# Mutating a nanobody against a Rhizopus integrase zinc-binding domain-containing protein

The starting design was a 124-residue nanobody directed at an integrase zinc-binding domain-containing protein from Rhizopus, of which the target sequence may be a single domain.

Target: MMMPADLMTPAPEDRQKLLMDTHLEGHRGAQAIVTALHSDGIHWTKLKEDALEIIRSCPDCQKFNIAKHGYNCCRTVTDCS

Starting nanobody: QVQLVESGGGLVQAGGSLRLSCAASRRLESFPWMAWFRQAPGKEREFVAKIRTSDGTTTYGDSVKGRFTISRDNAEYLVYLQMDSLKPEDTAVYYCAARLGLRDYTEDRRYHYWGQGTQVTVSS

Predicted complex (target, then binder):
Amino acid sequence: MMMPADLMTPAPEDRQKLLMDTHLEGHRGAQAIVTALHSDGIHWTKLKEDALEIIRSCPDCQKFNIAKHGYNCCRTVTDCS
Amino acid sequence: QVQLVESGGGLVQAGGSLRLSCAASRRLESFPWMAWFRQAPGKEREFVAKIRTSDGTTTYGDSVKGRFTISRDNAEYLVYLQMDSLKPEDTAVYYCAARLGLRDYTEDRRYHYWGQGTQVTVSS
């Protein structure tokens, strides 16, 4: 995927909102979140790591992904088997 | 932490004018797009207008084109909706919304921050 020519880095306080909203559209995994945000022209240092942490802290994903290492691709509880 | 506060709503006679304001708690450049939506009782939320904060590019919903004008004052953290030639069908709660991404959307689910809304009632 080609990233937009102009990228923006959101304020740190917006990043959790962006990650969670993007994740909750089907409980996407970390790379899918990164891809979606890049397609919207959004990037920041450690974006992938922050996406992994949001997935790790998501209650629905925690319920089915005990001991996951942050590469959770959970989209629903049935997708995390 | 992010607050959008609408004001300027009220009761106005058909054919009249009203200006809504949206005060943001941060500089508008933090939000590549700012928009107004509205929701009449029993109806889905409808796109009204949006503005790109970087350059002022605007887009309007078909039902308000030519009658409403969106503008912004980046220095004061304000977005306005000037509503002229008001009709009873413009009666709704009007919402200010902010989008954190660069892509141009009119769907409400693509907006990240929302105000509480301000009531506009247009009497015949």

All structures and binding effects here were computed, and none was measured. Numbering runs sequentially along each chain, without an antibody numbering scheme.

The nanobody sat against a largely helical, acid-rich surface, mostly through CDR3. Its R99 paired with the target's D40, and its R109 and R110 with the target's E25. Binder residues L100, H112 and Y113 lay along the target helix carrying D14, K17 and L18, while L102 and R103 met the target's D40. From CDR1, R26 reached the target's E13 and D14, and P32 rested on the target's M8.

## 1. L100->T + Y113->I

In CDR3, L100 packed against the target's D14 and L18, while Y113 hydrogen-bonded to D14 and lay against K17. Think of this pair as a large downgrade to predicted binding. No reliable pose emerged. Threonine offers less nonpolar surface and isoleucine has no hydroxyl, so either could have loosened the hold on this helix.

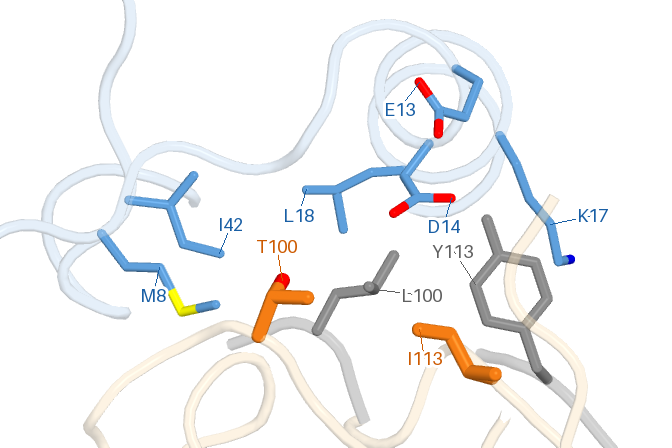
L100->T + Y113->I near the target's D14, K17 and L18, with old side chains gray, new ones orange and target residues blue. In every panel, a dashed line is a polar contact in that particular model; the description keeps to bonds found in a majority of the models.

## 2. H112->R

H112, in CDR3, touched the target's K17 and L18 and made a backbone hydrogen bond to K17. Following its change to arginine, predicted binding was sharply reduced, and the mutant could not be placed with confidence. A long, positive side chain probably fitted badly beside the target's lysine.

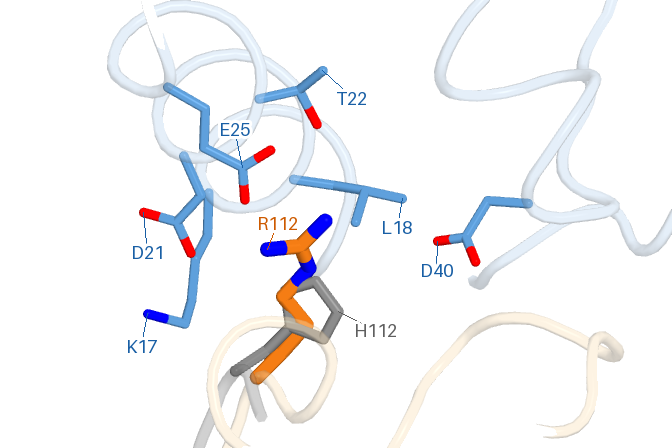
H112->R with the target's K17, L18 and D21.

## 3. R26->T + R109->Q + R110->N + Y113->R

The three arginines formed salt bridges, R26 with the target's E13 and D14 and the other two with its E25, while Y113 bonded to its D14. With these mutations in place, the target was predicted to be engaged far worse than by the best design so far. The pose was uncertain. Losing charge pairs at both sites was a plausible cause, though the tyrosine went too.

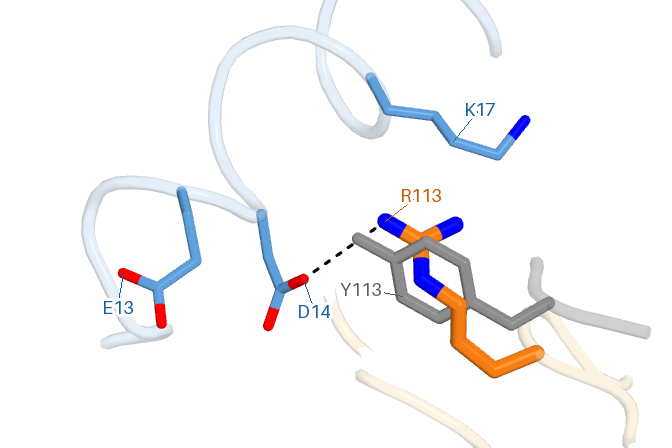
Y113->R beside the target's E13, D14 and K17.

## 4. R99->Q

R99, in CDR3, formed a salt bridge with the target's D40. What glutamine produced was weaker predicted binding. Q99 found no lasting contact, the binder's L102 and R103 each lost a backbone hydrogen bond to D40, and its R110 let go of the target's E25. New contacts, from L102 to the target's D6 and L7 and from R103 to its S39 backbone, did not compensate. The charge pair seemed to help position the whole loop.

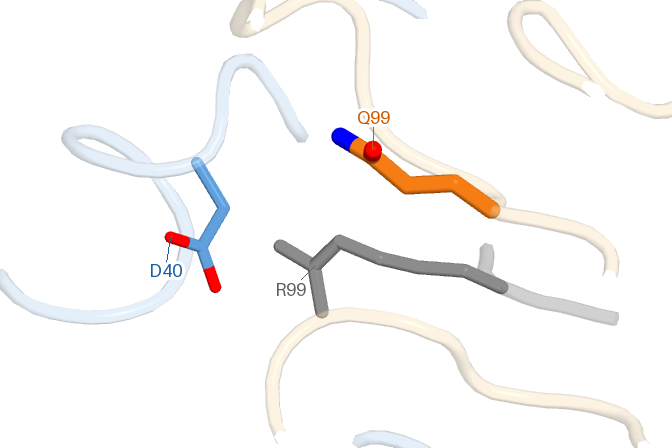
R99->Q and the target's D40.

## 5. R99->E + L100->A + L102->D + R110->K

R99 and L102 held the target's D40, L100 covered its L18, and R110 paired with its E25. Think of this set as a severe downgrade in modelled binding, with no dependable pose. Two new carboxylates near D40 would probably be repelled, although no single mutation could be blamed.

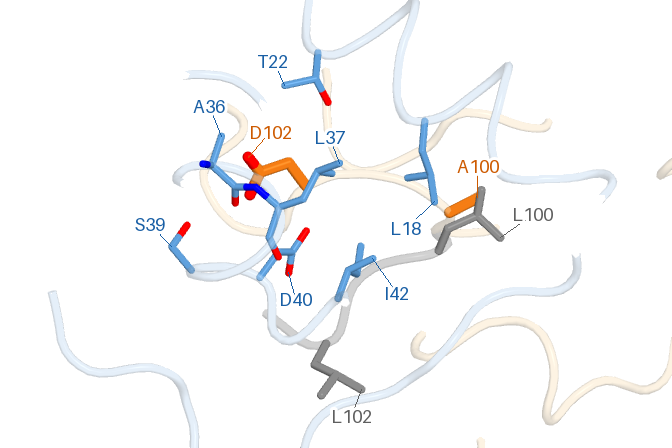
L102->D + L100->A, overlaid on the earlier design's pose, with the target's L18, D40 and I42.

## 6. R26->L

R26 reached from CDR1 to pair with the target's E13 and D14. Following the switch to leucine, predicted binding fell steeply, and no convincing complex formed. Leucine cannot complement either carboxylate, and because it was the only change, those salt bridges looked like a major anchor.

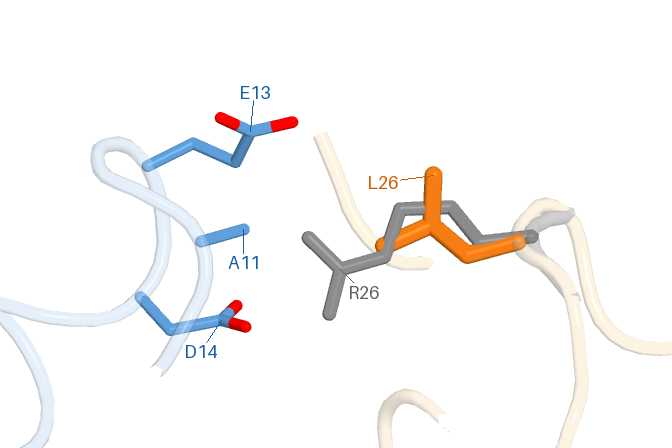
R26->L, overlaid on the earlier design's pose, with the target's A11, E13 and D14.

## 7. P32->N + R99->I + L102->F + R103->K

P32 lay on the target's M8, and the three CDR3 residues converged on its D40. With all four replaced, modelled engagement was much poorer than for the best design so far, and the placement was unreliable. Removing R99 had already hurt on its own, so it probably contributed here.

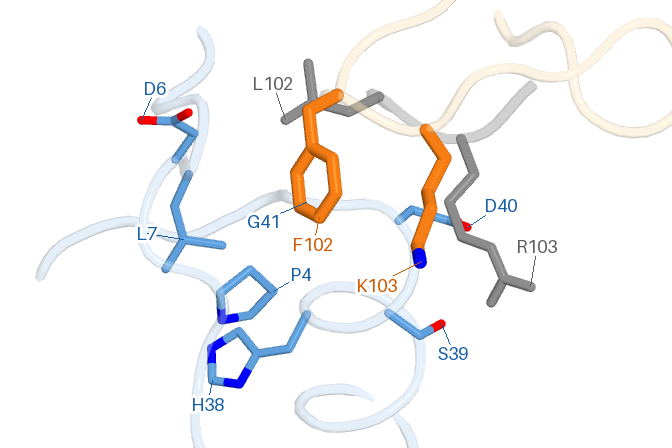
L102->F + R103->K near the target's D6, S39, D40 and G41.

## 8. H112->N

H112 lay against the target's K17 and L18, with a backbone hydrogen bond to K17. What asparagine produced was tighter predicted binding, and this mutant became the best design so far. N112 gave up L18, kept its hold on K17 and added a hydrogen bond to the target's D21. A short, neutral amide could apparently serve the aspartate without crowding or repelling the lysine, as arginine may have done.

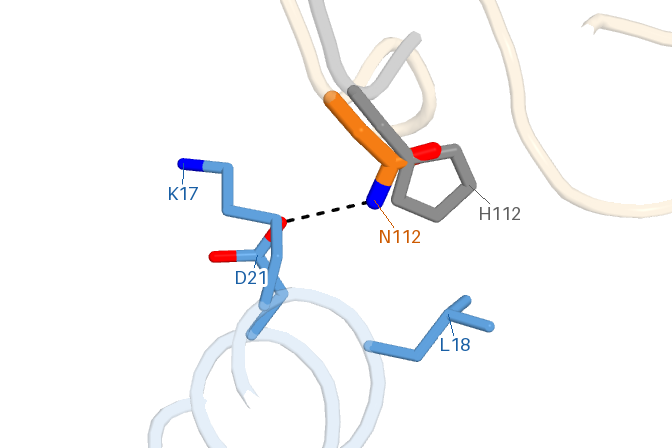
H112->N with the target's K17, L18 and D21.

## 9. Y113->I

Y113 hydrogen-bonded to the target's D14 and packed against D14 and K17. Think of isoleucine here as a downgrade to predicted binding. I113 only grazed D14, which suggested that the site needed tyrosine's reach and hydroxyl, and that nonpolar character alone was not enough.

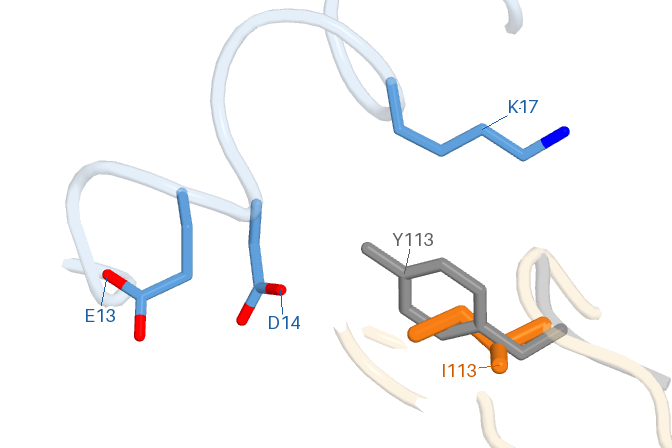
Y113->I beside the target's E13, D14 and K17.

## 10. L102->N + R103->G

L102 touched the target's M8 and G41, R103 leaned on its D40, and both made backbone hydrogen bonds with D40. Following the double mutation, computed binding was reduced. The hydrogen bonds and the M8 contact survived, but the packing at G41 and D40 disappeared. The side chains therefore seemed to add something the backbone could not supply.

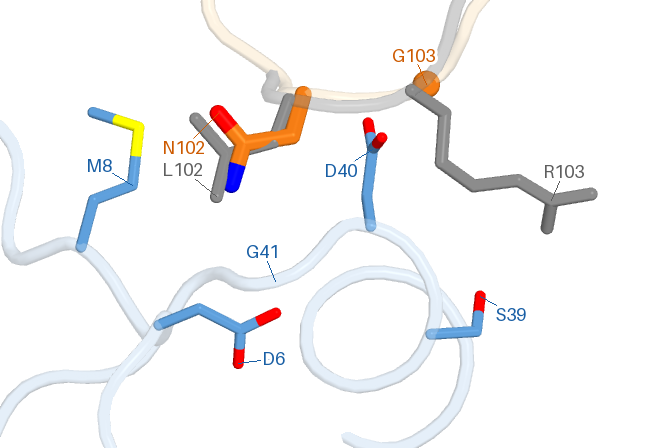
L102->N + R103->G with the target's M8, D40 and G41.

## 11. L100->V + Y113->T

L100 packed on the target's D14 and L18, and Y113 spanned its D14 and K17. With valine and threonine in place, the target was predicted to be held far less well than by the best design so far. No trustworthy pose remained. As in the first mutant, shorter, beta-branched side chains probably failed to reach the helix.

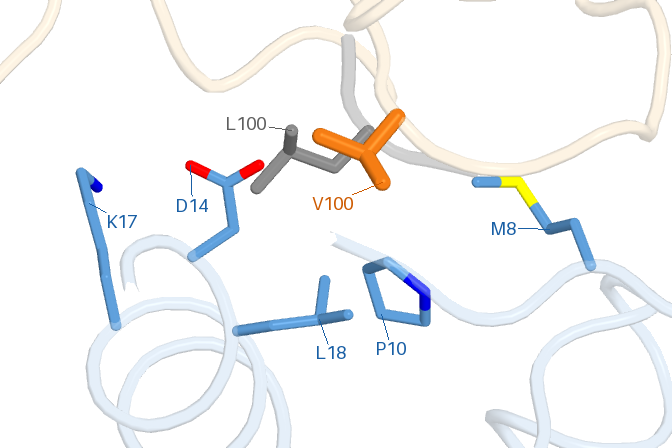
L100->V near the target's D14, K17 and L18.

## 12. L100->G + R103->K + R109->I + N112->L

These CDR3 residues contacted the target at D14 and L18, at D40, at E25, and at K17 and D21, respectively. What their replacement produced was much weaker predicted binding, without a settled pose. Glycine removed a packing side chain and leucine could not hydrogen-bond to D21, but the individual effects were inseparable.

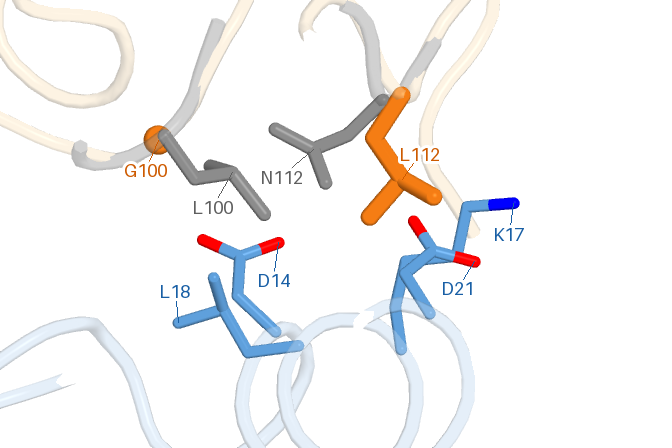
N112->L + L100->G, overlaid on the earlier design's pose, with the target's D14, K17, L18 and D21.

## 13. R99->W + G101->D

R99 paired with the target's D40, and G101, also in CDR3, just brushed D40 and the target's I42. Think of this combination as a heavy loss of predicted binding. The mutant had no well-defined position. It traded a salt bridge for a bulky ring and put an acid near D40, both likely liabilities.

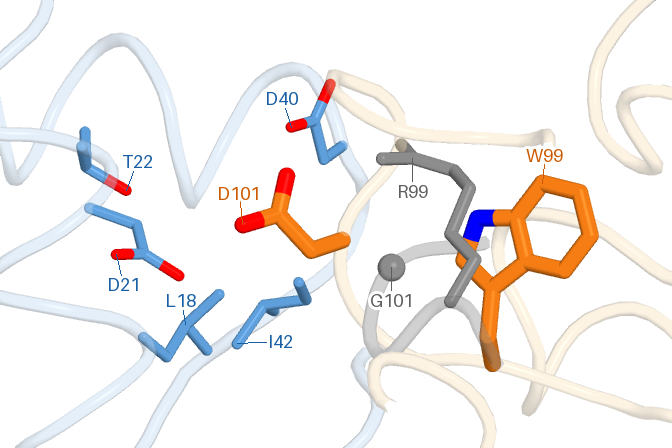
G101->D + R99->W with the target's L18, D21, D40 and I42.

## 14. P32->K + L102->R

P32 in CDR1 and L102 in CDR3 both rested on the target's M8, with L102 also touching its G41 and bonding to its D40. Following these mutations, predicted binding was enhanced, and the mutant became the best design so far.

K32 scarcely met M8. R102 kept the bonds to D40, packed against the target's M2, D40 and G41, and hydrogen-bonded to its S39 backbone. The binder's R103 gained a salt bridge with D40 and a hydrogen bond to the target's A36 backbone. At the target's E25, R110 added packing while R109 lost its salt bridge. Extra positive charge and a better-seated loop could explain the gain, though neither mutation was tested alone.

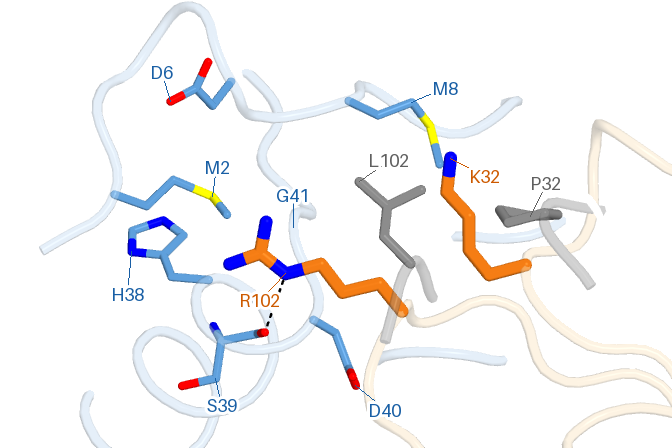
L102->R + P32->K with the target's M2, M8, S39, D40 and G41.

## 15. R103->G + Y113->G

R103 now held the target's A36, S39 and D40, while Y113 met its D14 and K17. With glycine at both positions, modelled engagement was far poorer than for the best design so far. G103 kept only its backbone bond to D40, G113 made no stable contact, and the neighbouring N112 lost the target's K17. Missing side chains and a floppier loop probably weakened both patches.

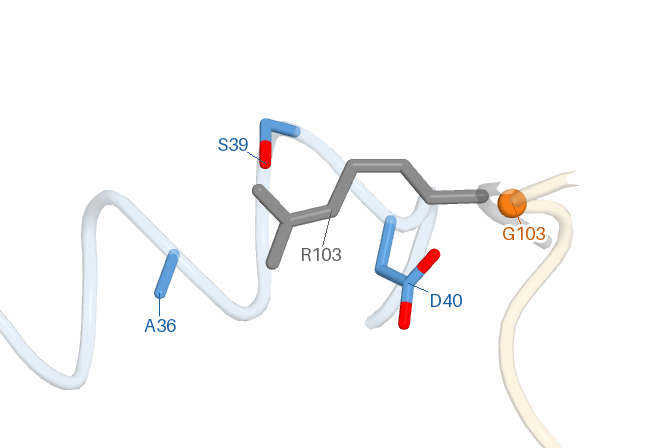
R103->G with the target's A36, S39 and D40.

## 16. W33->Y

W33, in CDR1, had no persistent contact with the target. What tyrosine produced was essentially unaltered predicted binding, and the mutation was not kept. Y33 also stayed clear of the target, consistent with a tolerated aromatic swap outside the interface.

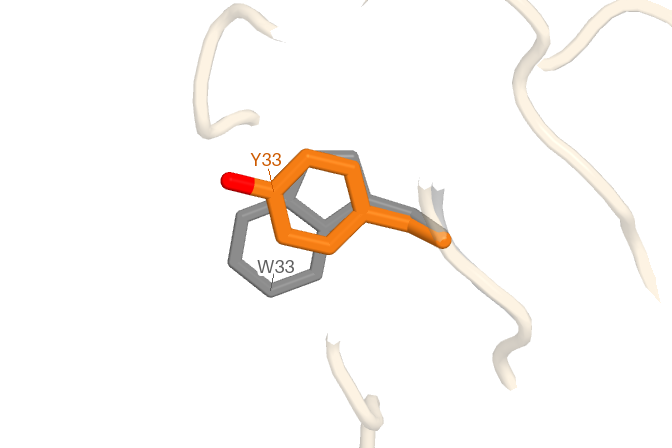
W33->Y, with no target residue near enough to be drawn.

## 17. R109->K

By this point R109, in CDR3, only skimmed the target's E25. Think of lysine here as roughly neutral for predicted binding; it was not carried forward. K109 was just as marginal, so retaining the charge at a loose contact probably changed little.

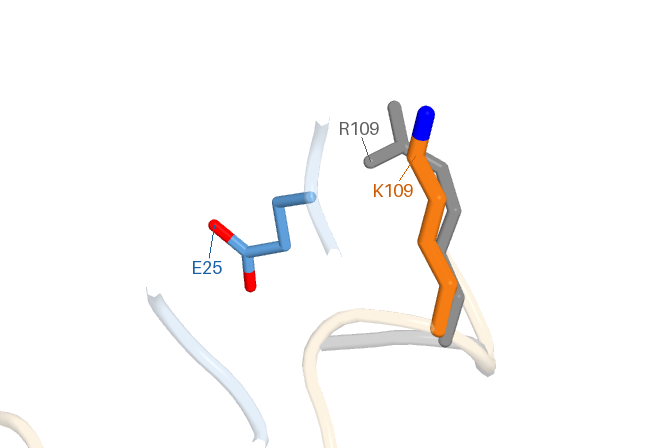
R109->K and the target's E25.

## 18. F31->Y + W33->Y + E107->S + R110->K

F31 and W33 in CDR1 and E107 in CDR3 had no regular target contact. R110 packed and paired with the target's E25 but also lay near its positively charged R28. Following the four mutations, predicted binding improved, and all were kept.

K110 preserved the E25 contacts, the other three stayed off the target, and the binder's R102 lost a backbone hydrogen bond to the target's D40. The contacts did not clearly explain the gain. Lysine may have eased repulsion from R28, and removing E107 may have suited the acidic surface, but neither was isolated.

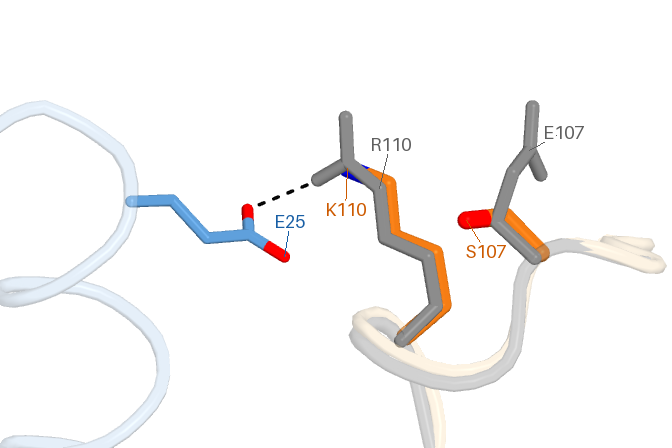
R110->K + E107->S with the target's E25.

## The final design and what the target favors

The best design overall carried F31->Y + P32->K + W33->Y + L102->R + E107->S + R110->K + H112->N. It was predicted to bind far better than the start, with a confidently modelled interface.

Final nanobody: QVQLVESGGGLVQAGGSLRLSCAASRRLESYKYMAWFRQAPGKEREFVAKIRTSDGTTTYGDSVKGRFTISRDNAEYLVYLQMDSLKPEDTAVYYCAARLGRRDYTSDRKYNYWGQGTQVTVSS

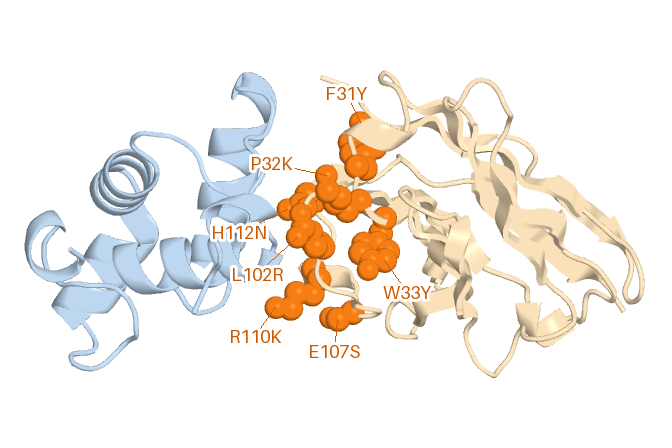
The final complex, with the target pale blue, the binder pale orange and the side chains that differ from the start as orange spheres.

The predictions favored positive side chains facing the target's acids: R26 at E13 and D14, R99 and R103 at D40, and K110 at E25. The binder's R102 also sat well against the target's D40 and G41, with its backbone bonded to D40. Along the target's D14 to D21 stretch, they favored leucine at binder position 100 for packing, a small neutral amide at 112 for D21, and tyrosine at 113 for D14 and K17. Binder positions 33 and 109 tolerated conservative swaps.

The predictions argued against removing the charge at binder position 26 or 99, putting arginine at 112, or replacing Y113 with isoleucine. On the less direct evidence of combined mutations, they also disfavored shortening L100, stripping the side chain from R103, and adding acids near the target's D40.